# Sequential mutation of an antibody Fv against a WYL domain-containing protein

The target was a WYL domain-containing protein from Planctomycetota: MTTLTLDPVNSTTPAMVTSPRRRKAPTPQQMLRIAMLDSDQWAVELDYADSKGKRTRRTVSPIRFSTPDRFLGLCLCREQPRQFYLDRCSNIRIVRSDDIIMPVAMVQLDD

The starting antibody Fv, numbered sequentially along each chain: VH: EVQLVESGGGVVQPGGSLRLSCVASGFTFSSFEMNWVRQAPGKGLEWVAFVSVDGSFTYYAESVRGRFTISRDDSKNTVFLQMDSLRPEDTAIYYCAKDGPYYSDEIPELPLEHWGQGTLVTVSS VL: QSALTQPASVSGSPGQSITISCTGTTSIVAKHIPVSWYQQHPGKAPKAIIFDNSKRPSGISNRFSGSKFGNTASLTISGLQAEDEADYYCAAWISATKFLFGGGTKVTVL

In silico complex, binder last:
Amino acid sequence: MTTLTLDPVNSTTPAMVTSPRRRKAPTPQQMLRIAMLDSDQWAVELDYADSKGKRTRRTVSPIRFSTPDRFLGLCLCREQPRQFYLDRCSNIRIVRSDDIIMPVAMVQLDD
Amino acid sequence: EVQLVESGGGVVQPGGSLRLSCVASGFTFSSFEMNWVRQAPGKGLEWVAFVSVDGSFTYYAESVRGRFTISRDDSKNTVFLQMDSLRPEDTAIYYCAKDGPYYSDEIPELPLEHWGQGTLVTVSS
Amino acid sequence: QSALTQPASVSGSPGQSITISCTGTTSIVAKHIPVSWYQQHPGKAPKAIIFDNSKRPSGISNRFSGSKFGNTASLTISGLQAEDEADYYCAAWISATKFLFGGGTKVTVL
Repeated sequence: MTTLTLDPVNSTTPAMVTSPRRRKAPTPQQMLRIAMLDSDQWAVELDYADSKGKRTRRTVSPIRFSTPDRFLGLCLCREQPRQFYLDRCSNIRIVRSDDIIMPVAMVQLDD
Repeated sequence: EVQLVESGGGVVQPGGSLRLSCVASGFTFSSFEMNWVRQAPGKGLEWVAFVSVDGSFTYYAESVRGRFTISRDDSKNTVFLQMDSLRPEDTAIYYCAKDGPYYSDEIPELPLEHWGQGTLVTVSS
Repeated sequence: QSALTQPASVSGSPGQSITISCTGTTSIVAKHIPVSWYQQHPGKAPKAIIFDNSKRPSGISNRFSGSKFGNTASLTISGLQAEDEADYYCAAWISATKFLFGGGTKVTVL
């Protein structure tokens, strides 16, 4: 049995240092997993490039990973489930579900 | 034609184990998410387990978490359910079910698109 | 957490229309999760009849229609026929560990 492992908690990257500074912010995969495991409390906001390259800002309730690079999520802007390719996502941040006011606008972004 | 054929059901005592198999045909097995769903006698449907297309993600209902393990072998077009520490409340018909495709952001998820005919598991002393 | 609530039974005469409700009681996110519907004849496996609230898989009669407003999804069967007598379940993914079926509705054709 194989399960997806999100980025290792104890990264082995060469940039790891002994200074008192903390590790970098959560990875995109870690943020999606947090929101997937507790969708009553968390969702994500992200910028997404569709298959035609159009970029929009969306609020998404992630449901599950399909592959390490792709996840199923409820797009609250469209109120429909969609597949999201992780390499087309940027600026991912966790938001509280209680702070989401429906309807959520899908904001067109400039390149 | 999509076909899903479950096997491995039977009678087992509480605390026992069983391994269910579901052999798939009529579609590219490695491209689709797979599920187990059960139905206790006279009762409704209960989703049990999910495995992602590459097998890297698995999810379970709380009622079976820690006791059941879903897996897949794409070379055999087969999804498995290993059931350990079985309880009388696990008595049910167990169905294998295929989710629909998600190849673009224009095609929404179609959960449990196709179902097998099920295999009966009875847990009793 | 709350289940998806369906009436236990609904009946109708041949040719009439009936509607089955499916109501969730969970968070604002669950209110926007799309619903699918499954038909199960006695002794048979379930069959998907509606997905994404209102879409029909290939081969499903247009007598079956679905809708959803807020926390309530509805399945409507028009032109009721004897073969529509079955159990009907709504269902939805609402988190990685929560795929919920409704309790099921037995449809009786009088």

Every structure and effect described here was computed by a structure prediction model, and none has been confirmed by experiment.

## Heavy-chain Y103→L + S104→D, light-chain A96→G

Adding heavy-chain Y103→L and S104→D with light-chain A96→G was predicted to make binding tighter, and the triple candidate became the parent sequence. In CDR-H3, Y103 had only grazed target Y85, and L103 touched nothing consistently; D104 stayed near target Q83, as S104 had. In CDR-L3, A96 had paired through its backbone with target M36 and I63, and G96 kept only the M36 pairing. Neighboring light-chain S95 gained a hydrogen bond to the backbone of target S39. The contacts do not show which mutation helped.

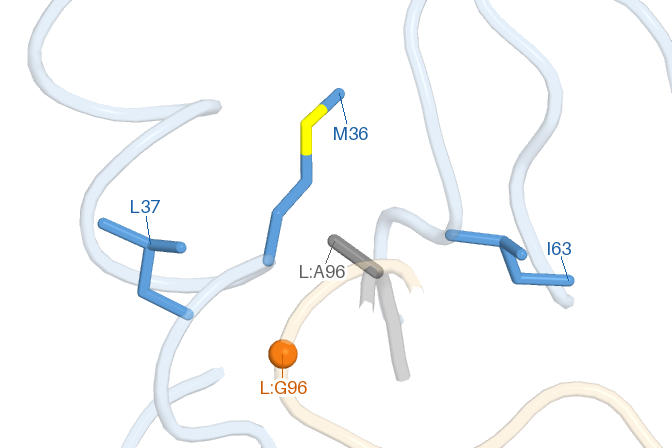
Close-up of light-chain A96→G with target residues M36, L37 and I63 (old side chain gray, new one orange, target blue). The close-ups each come from a single predicted structure, whose polar contacts are dashed; the description keeps to bonds found in a majority of the models.

## Heavy-chain E109→S

As a result of heavy-chain E109→S, predicted affinity held, and the parent sequence was retained. E109, in CDR-H3, had formed a salt bridge with target R64 and packed against target L72. S109 lost both and lay only lightly against target P81. The contacts alone would have suggested a penalty, so they do not explain this result.

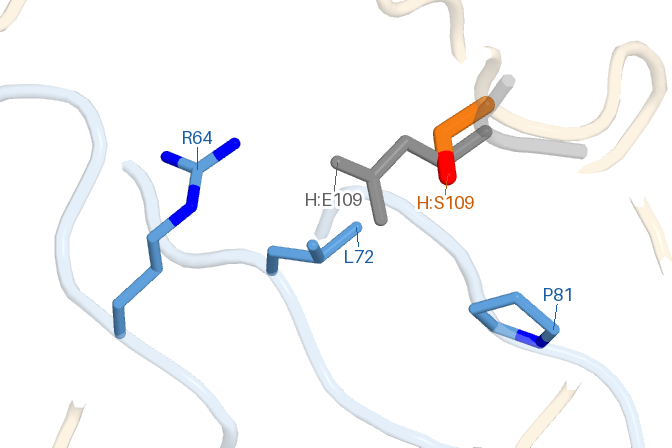
Close-up of heavy-chain E109→S with target residues R64, L72 and P81.

## Heavy-chain P101→T + light-chain I33→M

With heavy-chain P101→T and light-chain I33→M, the complex was predicted to be more stable, and both mutations were carried forward. Position 101, in CDR-H3, had no steady target contact before or after. In CDR-L1, I33 had packed on target L74; M33 reached both L74 and I63. The longer, flexible nonpolar side chain probably suited this greasy patch, although the pair was not separated.

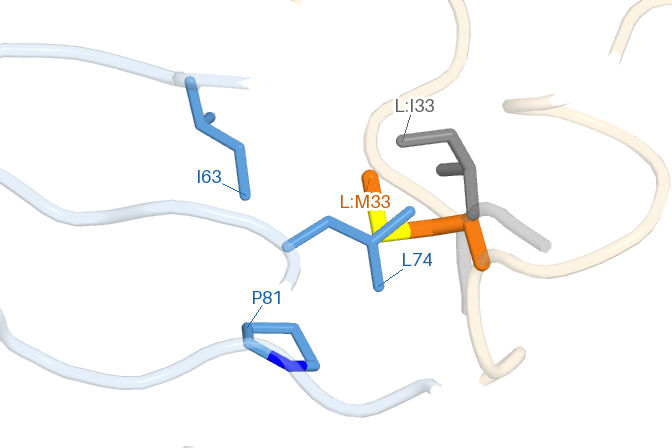
Close-up of light-chain I33→M with target residues I63, L74 and P81.

## Heavy-chain F57→M + light-chain S27→H

For the candidate carrying heavy-chain F57→M and light-chain S27→H, association with the target was predicted to be disfavored, and the parent sequence stood. F57, in CDR-H2, had covered target F65, T67 and P68; M57 kept F65 and P68 but lost T67. In CDR-L1, H27 gained packing on target D40 and a hydrogen bond to its backbone, while nearby light-chain I28 lost target I100. Losing the broad aromatic face of F57 may have cost more than H27 returned, but the two effects remain entangled.

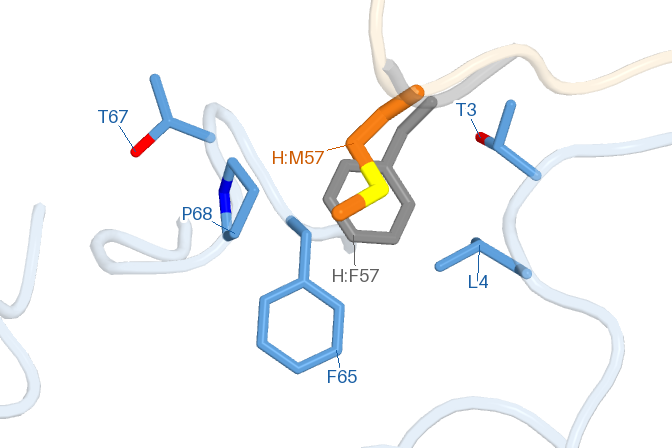
Close-up of heavy-chain F57→M with target residues T3, L4, F65, T67 and P68.

## Light-chain I28→V + H32→Y

The binder was changed by light-chain I28→V and H32→Y, both in CDR-L1, and the predicted consequence was impairment; neither was kept. I28 had packed on target I100 and M102, whereas V28 made only faint contact with S97 and I100. H32 had hydrogen-bonded to target E79 and packed on E79 and M102. Y32 kept the packing but not the hydrogen bond, a polar loss that may have contributed.

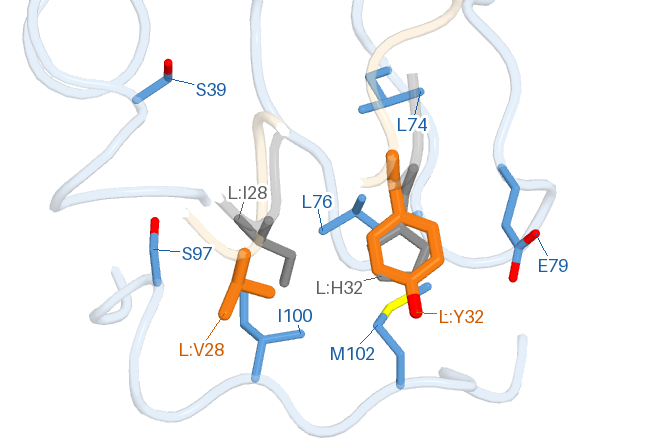
Close-up of light-chain H32→Y and I28→V with target residues S39, L74, L76, E79, S97, I100 and M102.

## Light-chain P34→I

Adding light-chain P34→I was predicted to make binding much weaker, and it was rejected. P34, in CDR-L1, had packed on target Q80 and P81. I34 touched L74, E79 and P81, so contact at the position itself was not lacking. The damage appeared nearby: light-chain I28 lost target I100 and M102, and M33 lost I63. Proline's rigid ring may help hold this loop in shape, which isoleucine cannot do.

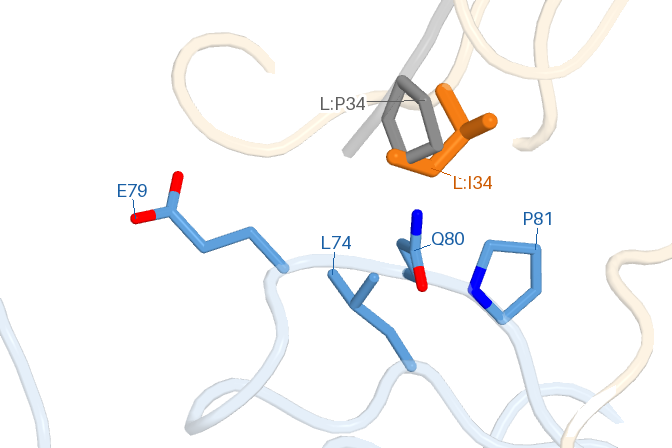
Close-up of light-chain P34→I with target residues L74, E79, Q80 and P81.

## Heavy-chain D54→E + Y59→K

As a result of heavy-chain D54→E and Y59→K, both in CDR-H2, predicted affinity decreased sharply, and the parent sequence was unchanged. D54 had packed on target T67 and Y59 on target R64; neither replacement made a steady contact. Lysine beside R64 places two positive charges close together, a likely source of repulsion, though the share due to D54→E is unknown.

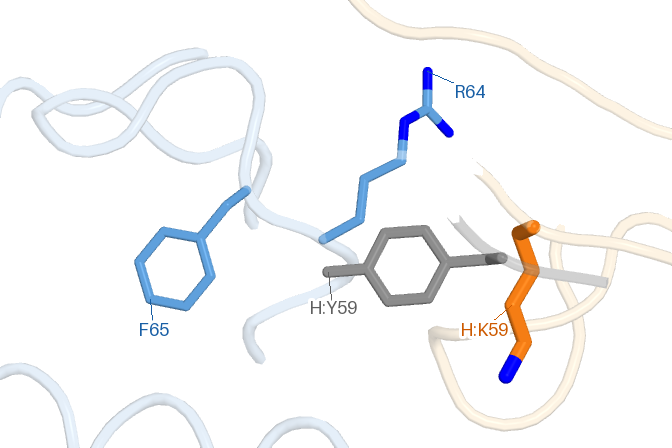
Close-up of heavy-chain Y59→K with target residues R64 and F65.

## Heavy-chain E109→D + light-chain V29→S + P34→V

With heavy-chain E109→D and light-chain V29→S and P34→V, the complex was predicted to be far less stable, and all three were dropped. D109 kept target L72 but lost P81. In CDR-L1, V29 had packed on target S39, which S29 only brushed, and V34 kept P81 but lost Q80. Light-chain I28 again lost target I100 and M102. Loss of proline may have disturbed the loop once more, but the combination cannot prove it.

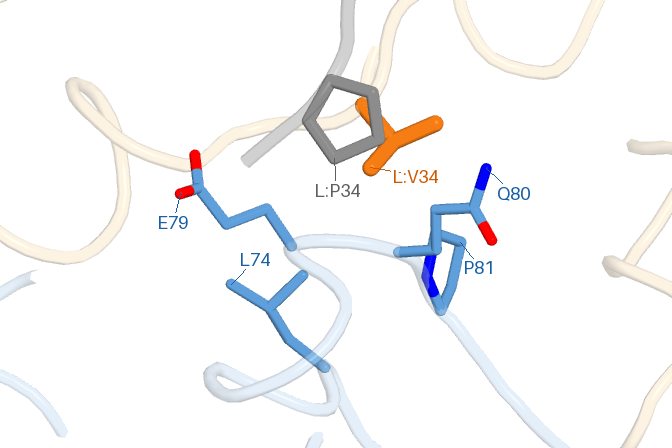
Close-up of light-chain P34→V with target residues L74, E79, Q80 and P81.

## Heavy-chain Y59→K + P108→R

For the candidate carrying heavy-chain Y59→K and P108→R, association was predicted to be strongly disfavored, and the parent sequence remained. K59 again lacked the contact Y59 had made with target R64. In CDR-H3, R108 packed on target Q80, as P108 had. Heavy-chain E106 gained a salt bridge with target R82, but Y102 lost L72 and Q83. Both mutations added positive charge near target arginines, which plausibly outweighed that gain.

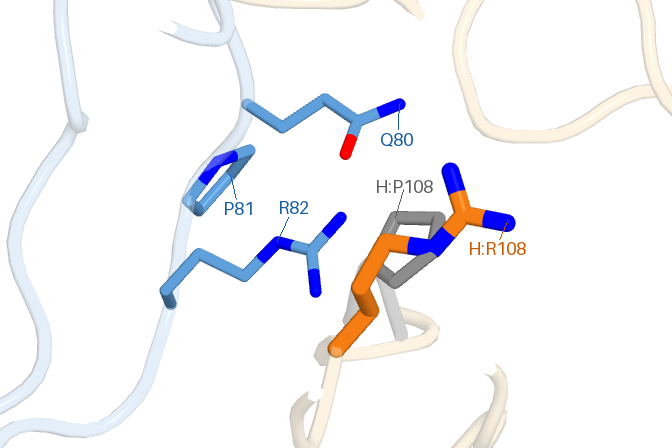
Close-up of heavy-chain P108→R with target residues Q80, P81 and R82.

## Heavy-chain E33→S + E109→W, light-chain G96→E

The binder was changed by heavy-chain E33→S and E109→W with light-chain G96→E, and severe impairment was predicted; none was kept. E33, in CDR-H1, had bridged target R64 and hydrogen-bonded to S66, while S33 barely met R64. W109 kept target L72 but lost P81. E96 formed a new salt bridge with target R33 and packed on L37. Removing the negative charge of E33 opposite R64 probably hurt, though no single mutation was isolated.

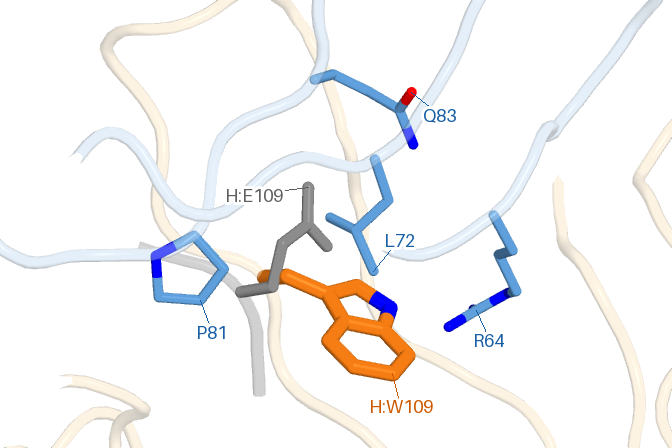
Close-up of heavy-chain E109→W with target residues R64, L72, P81 and Q83.

## Heavy-chain F50→I + P108→G + L110→I

Adding heavy-chain F50→I, P108→G and L110→I was predicted to make binding tighter, and the candidate became the parent sequence. In CDR-H2, I50 packed on target R64 just as F50 had. In CDR-H3, G108 gave up P108's packing on target Q80, and position 110 touched nothing steadily in either form. Around them, heavy-chain D104 gained a salt bridge with target R82, and I107 paired backbone to backbone with Q83. Flexible glycine may have let the loop settle closer, but the three contributions were not separated.

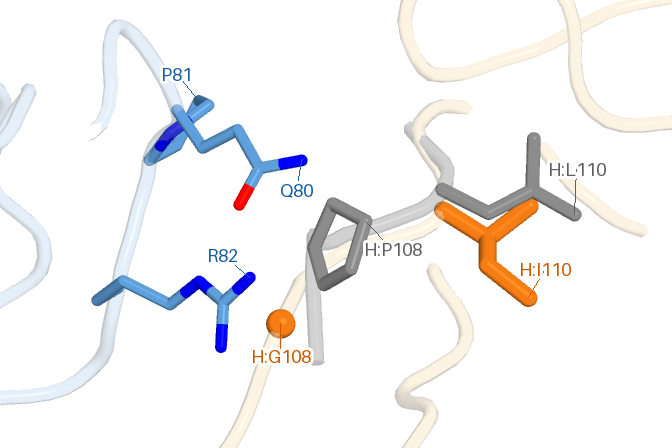
Close-up of heavy-chain P108→G and L110→I with target residues Q80, P81 and R82.

## Light-chain I28→V

As a result of light-chain I28→V alone, predicted affinity increased, and the mutation was carried forward. V28 kept its packing on target I100 but gave up M102. Its neighbors gained: light-chain S27 packed on target D40 and V29 on S61. The smaller side chain may have let the loop sit more snugly. The same mutation had failed alongside H32→Y, which casts suspicion on the tyrosine, although the parent sequence had since changed.

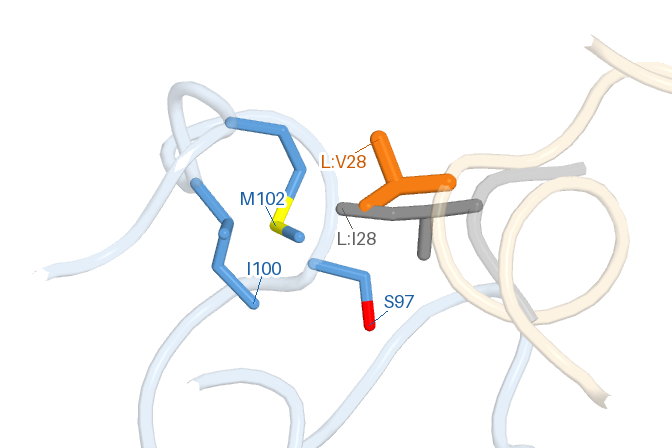
Close-up of light-chain I28→V with target residues S97, I100 and M102.

## Heavy-chain S52→D

With heavy-chain S52→D, in CDR-H2, the complex was predicted to be far less stable, and serine was retained. D52 still packed on target S66, but heavy-chain D54 lost its packing on T67. A second negative charge so near D54 may have pushed the two apart.

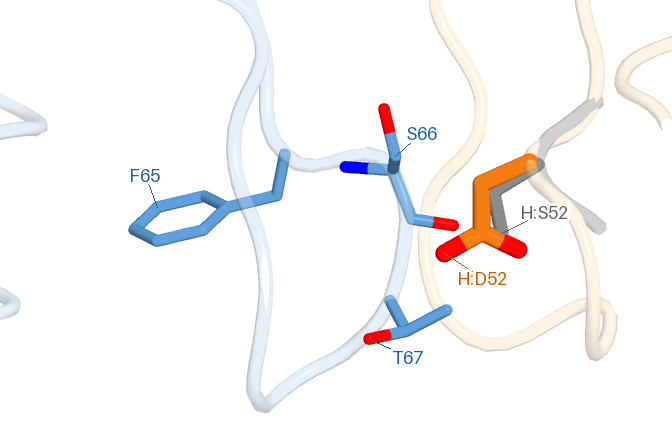
Close-up of heavy-chain S52→D with target residues F65, S66 and T67.

## Light-chain P34→G

For the candidate carrying light-chain P34→G, association was predicted to be strongly disfavored, and proline stayed. P34 had packed on target P81; G34 only skimmed L74, E79 and P81. Light-chain S95 also lost a hydrogen bond to target S39, and heavy-chain E106 lost packing on R78 and R82. Glycine removes both the ring's nonpolar surface and its rigidity, a likely double cost.

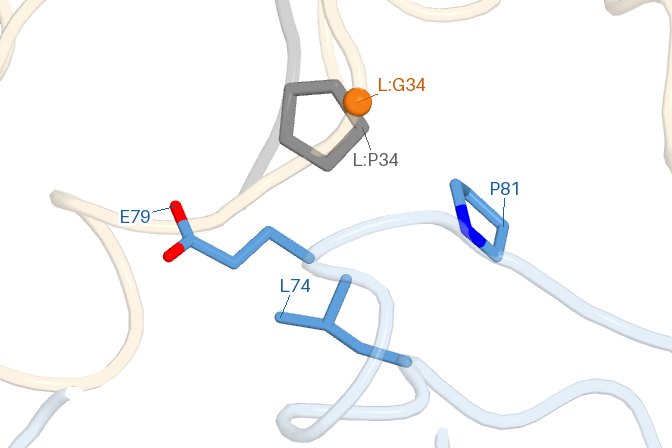
Close-up of light-chain P34→G with target residues L74, E79 and P81.

## Heavy-chain D105→E + light-chain G96→R + T97→K

The binder was changed by heavy-chain D105→E and light-chain G96→R and T97→K, and severe impairment was predicted; the parent sequence stood. In CDR-H3, E105 gained a salt bridge with target R78. In CDR-L3, R96 lost G96's backbone pairing with M36. T97 had hydrogen-bonded to the backbone of target I63 and packed on R64; K97 turned to M36 and L37 instead. Repulsion between lysine and R64 may explain that shift, but the blame cannot be divided.

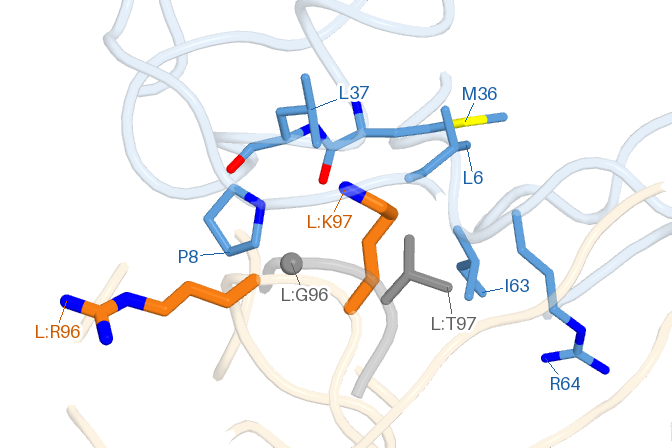
Close-up of light-chain T97→K and G96→R with target residues L6, P8, M36, L37, I63 and R64.

## Heavy-chain E109→A

Adding heavy-chain E109→A was predicted to make binding weaker, and glutamate was kept. A109 lost the salt bridge with target R64 and the packing on L72, and the modelled pose shifted. Heavy-chain Y102 and D104 lost their polar contacts with target R82, and E106 lost its salt bridge with R58. Yet E109→S, in an earlier parent sequence, had also lost the R64 bridge without a predicted penalty, so that loss alone is not a full explanation.

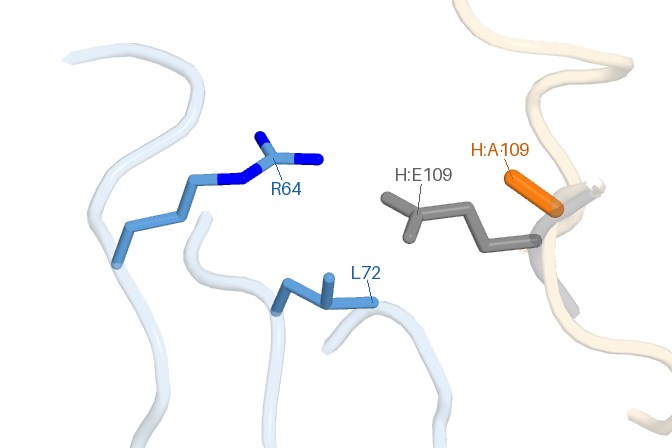
Close-up of heavy-chain E109→A with target residues R64 and L72.

## Heavy-chain F57→Q + light-chain P34→S + K55→R

As a result of heavy-chain F57→Q and light-chain P34→S and K55→R, predicted affinity decreased sharply, and none was adopted. Q57 kept target F65 and T67 but lost P68. S34 still packed on target P81, while R55, in CDR-L2, lay near R82, where like charges should repel. Light-chain M33 also lost target I63. The combination hides which change mattered most.

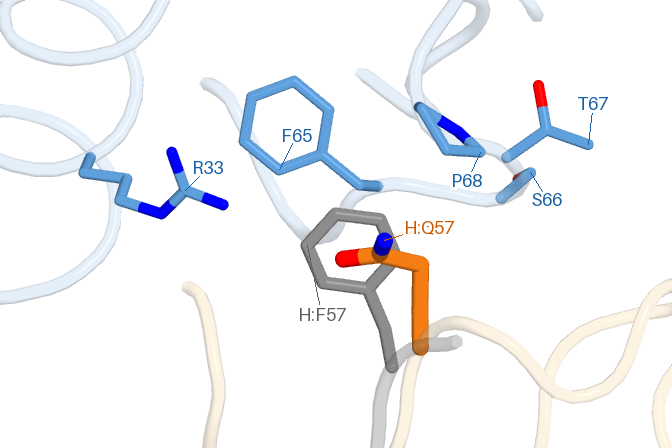
Close-up of heavy-chain F57→Q with target residues R33, F65, S66, T67 and P68.

## The final sequence

The best candidate overall was the one completed by light-chain I28→V, predicted to bind far better than the starting Fv: VH: EVQLVESGGGVVQPGGSLRLSCVASGFTFSSFEMNWVRQAPGKGLEWVAIVSVDGSFTYYAESVRGRFTISRDDSKNTVFLQMDSLRPEDTAIYYCAKDGTYLDDEIGEIPLEHWGQGTLVTVSS VL: QSALTQPASVSGSPGQSITISCTGTTSVVAKHMPVSWYQQHPGKAPKAIIFDNSKRPSGISNRFSGSKFGNTASLTISGLQAEDEADYYCAAWISGTKFLFGGGTKVTVL

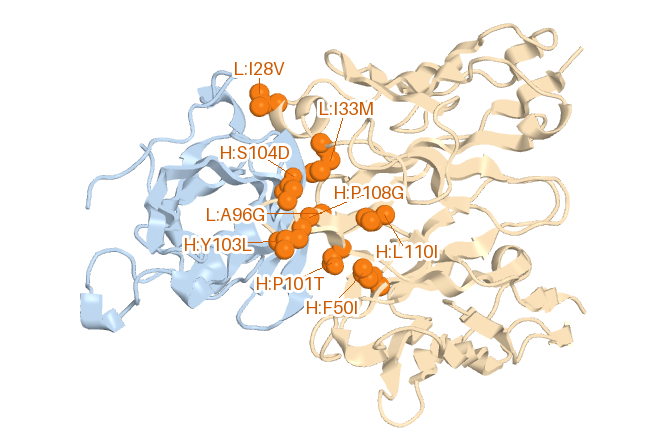
The whole final complex, with the target pale blue, the binder pale orange and the side chains that differ from the start shown as orange spheres.

## What this target favors in a binder

The predictions favor acidic side chains facing the target's arginines. In the final model, heavy-chain E33, D99 and E109 met R64, D104 met R82, and E106 met R58, R78 and R82. E109 was not strictly essential, since serine was tolerated in one parent sequence while alanine was not in another. Added positive charge is best avoided here: Y59→K, P108→R, T97→K and K55→R all appeared only in losing combinations.

Light-chain P34 was the clearest requirement. Isoleucine and glycine each failed badly alone, and valine and serine failed in combinations. Beside it, nonpolar side chains suited I63, L74 and I100, with M33 and V28 in the best candidate; H32 is best left alone, with some doubt.

Heavy-chain F57 appears to need its aromatic ring over F65, T67 and P68, though it was never tested alone. S52 should stay small and uncharged. Light-chain G96 probably favors minimal size, since glutamate and arginine appeared only in failed combinations. Glycine at heavy-chain 108 and isoleucine at 50 were compatible with improvement, but their separate worth remains unknown.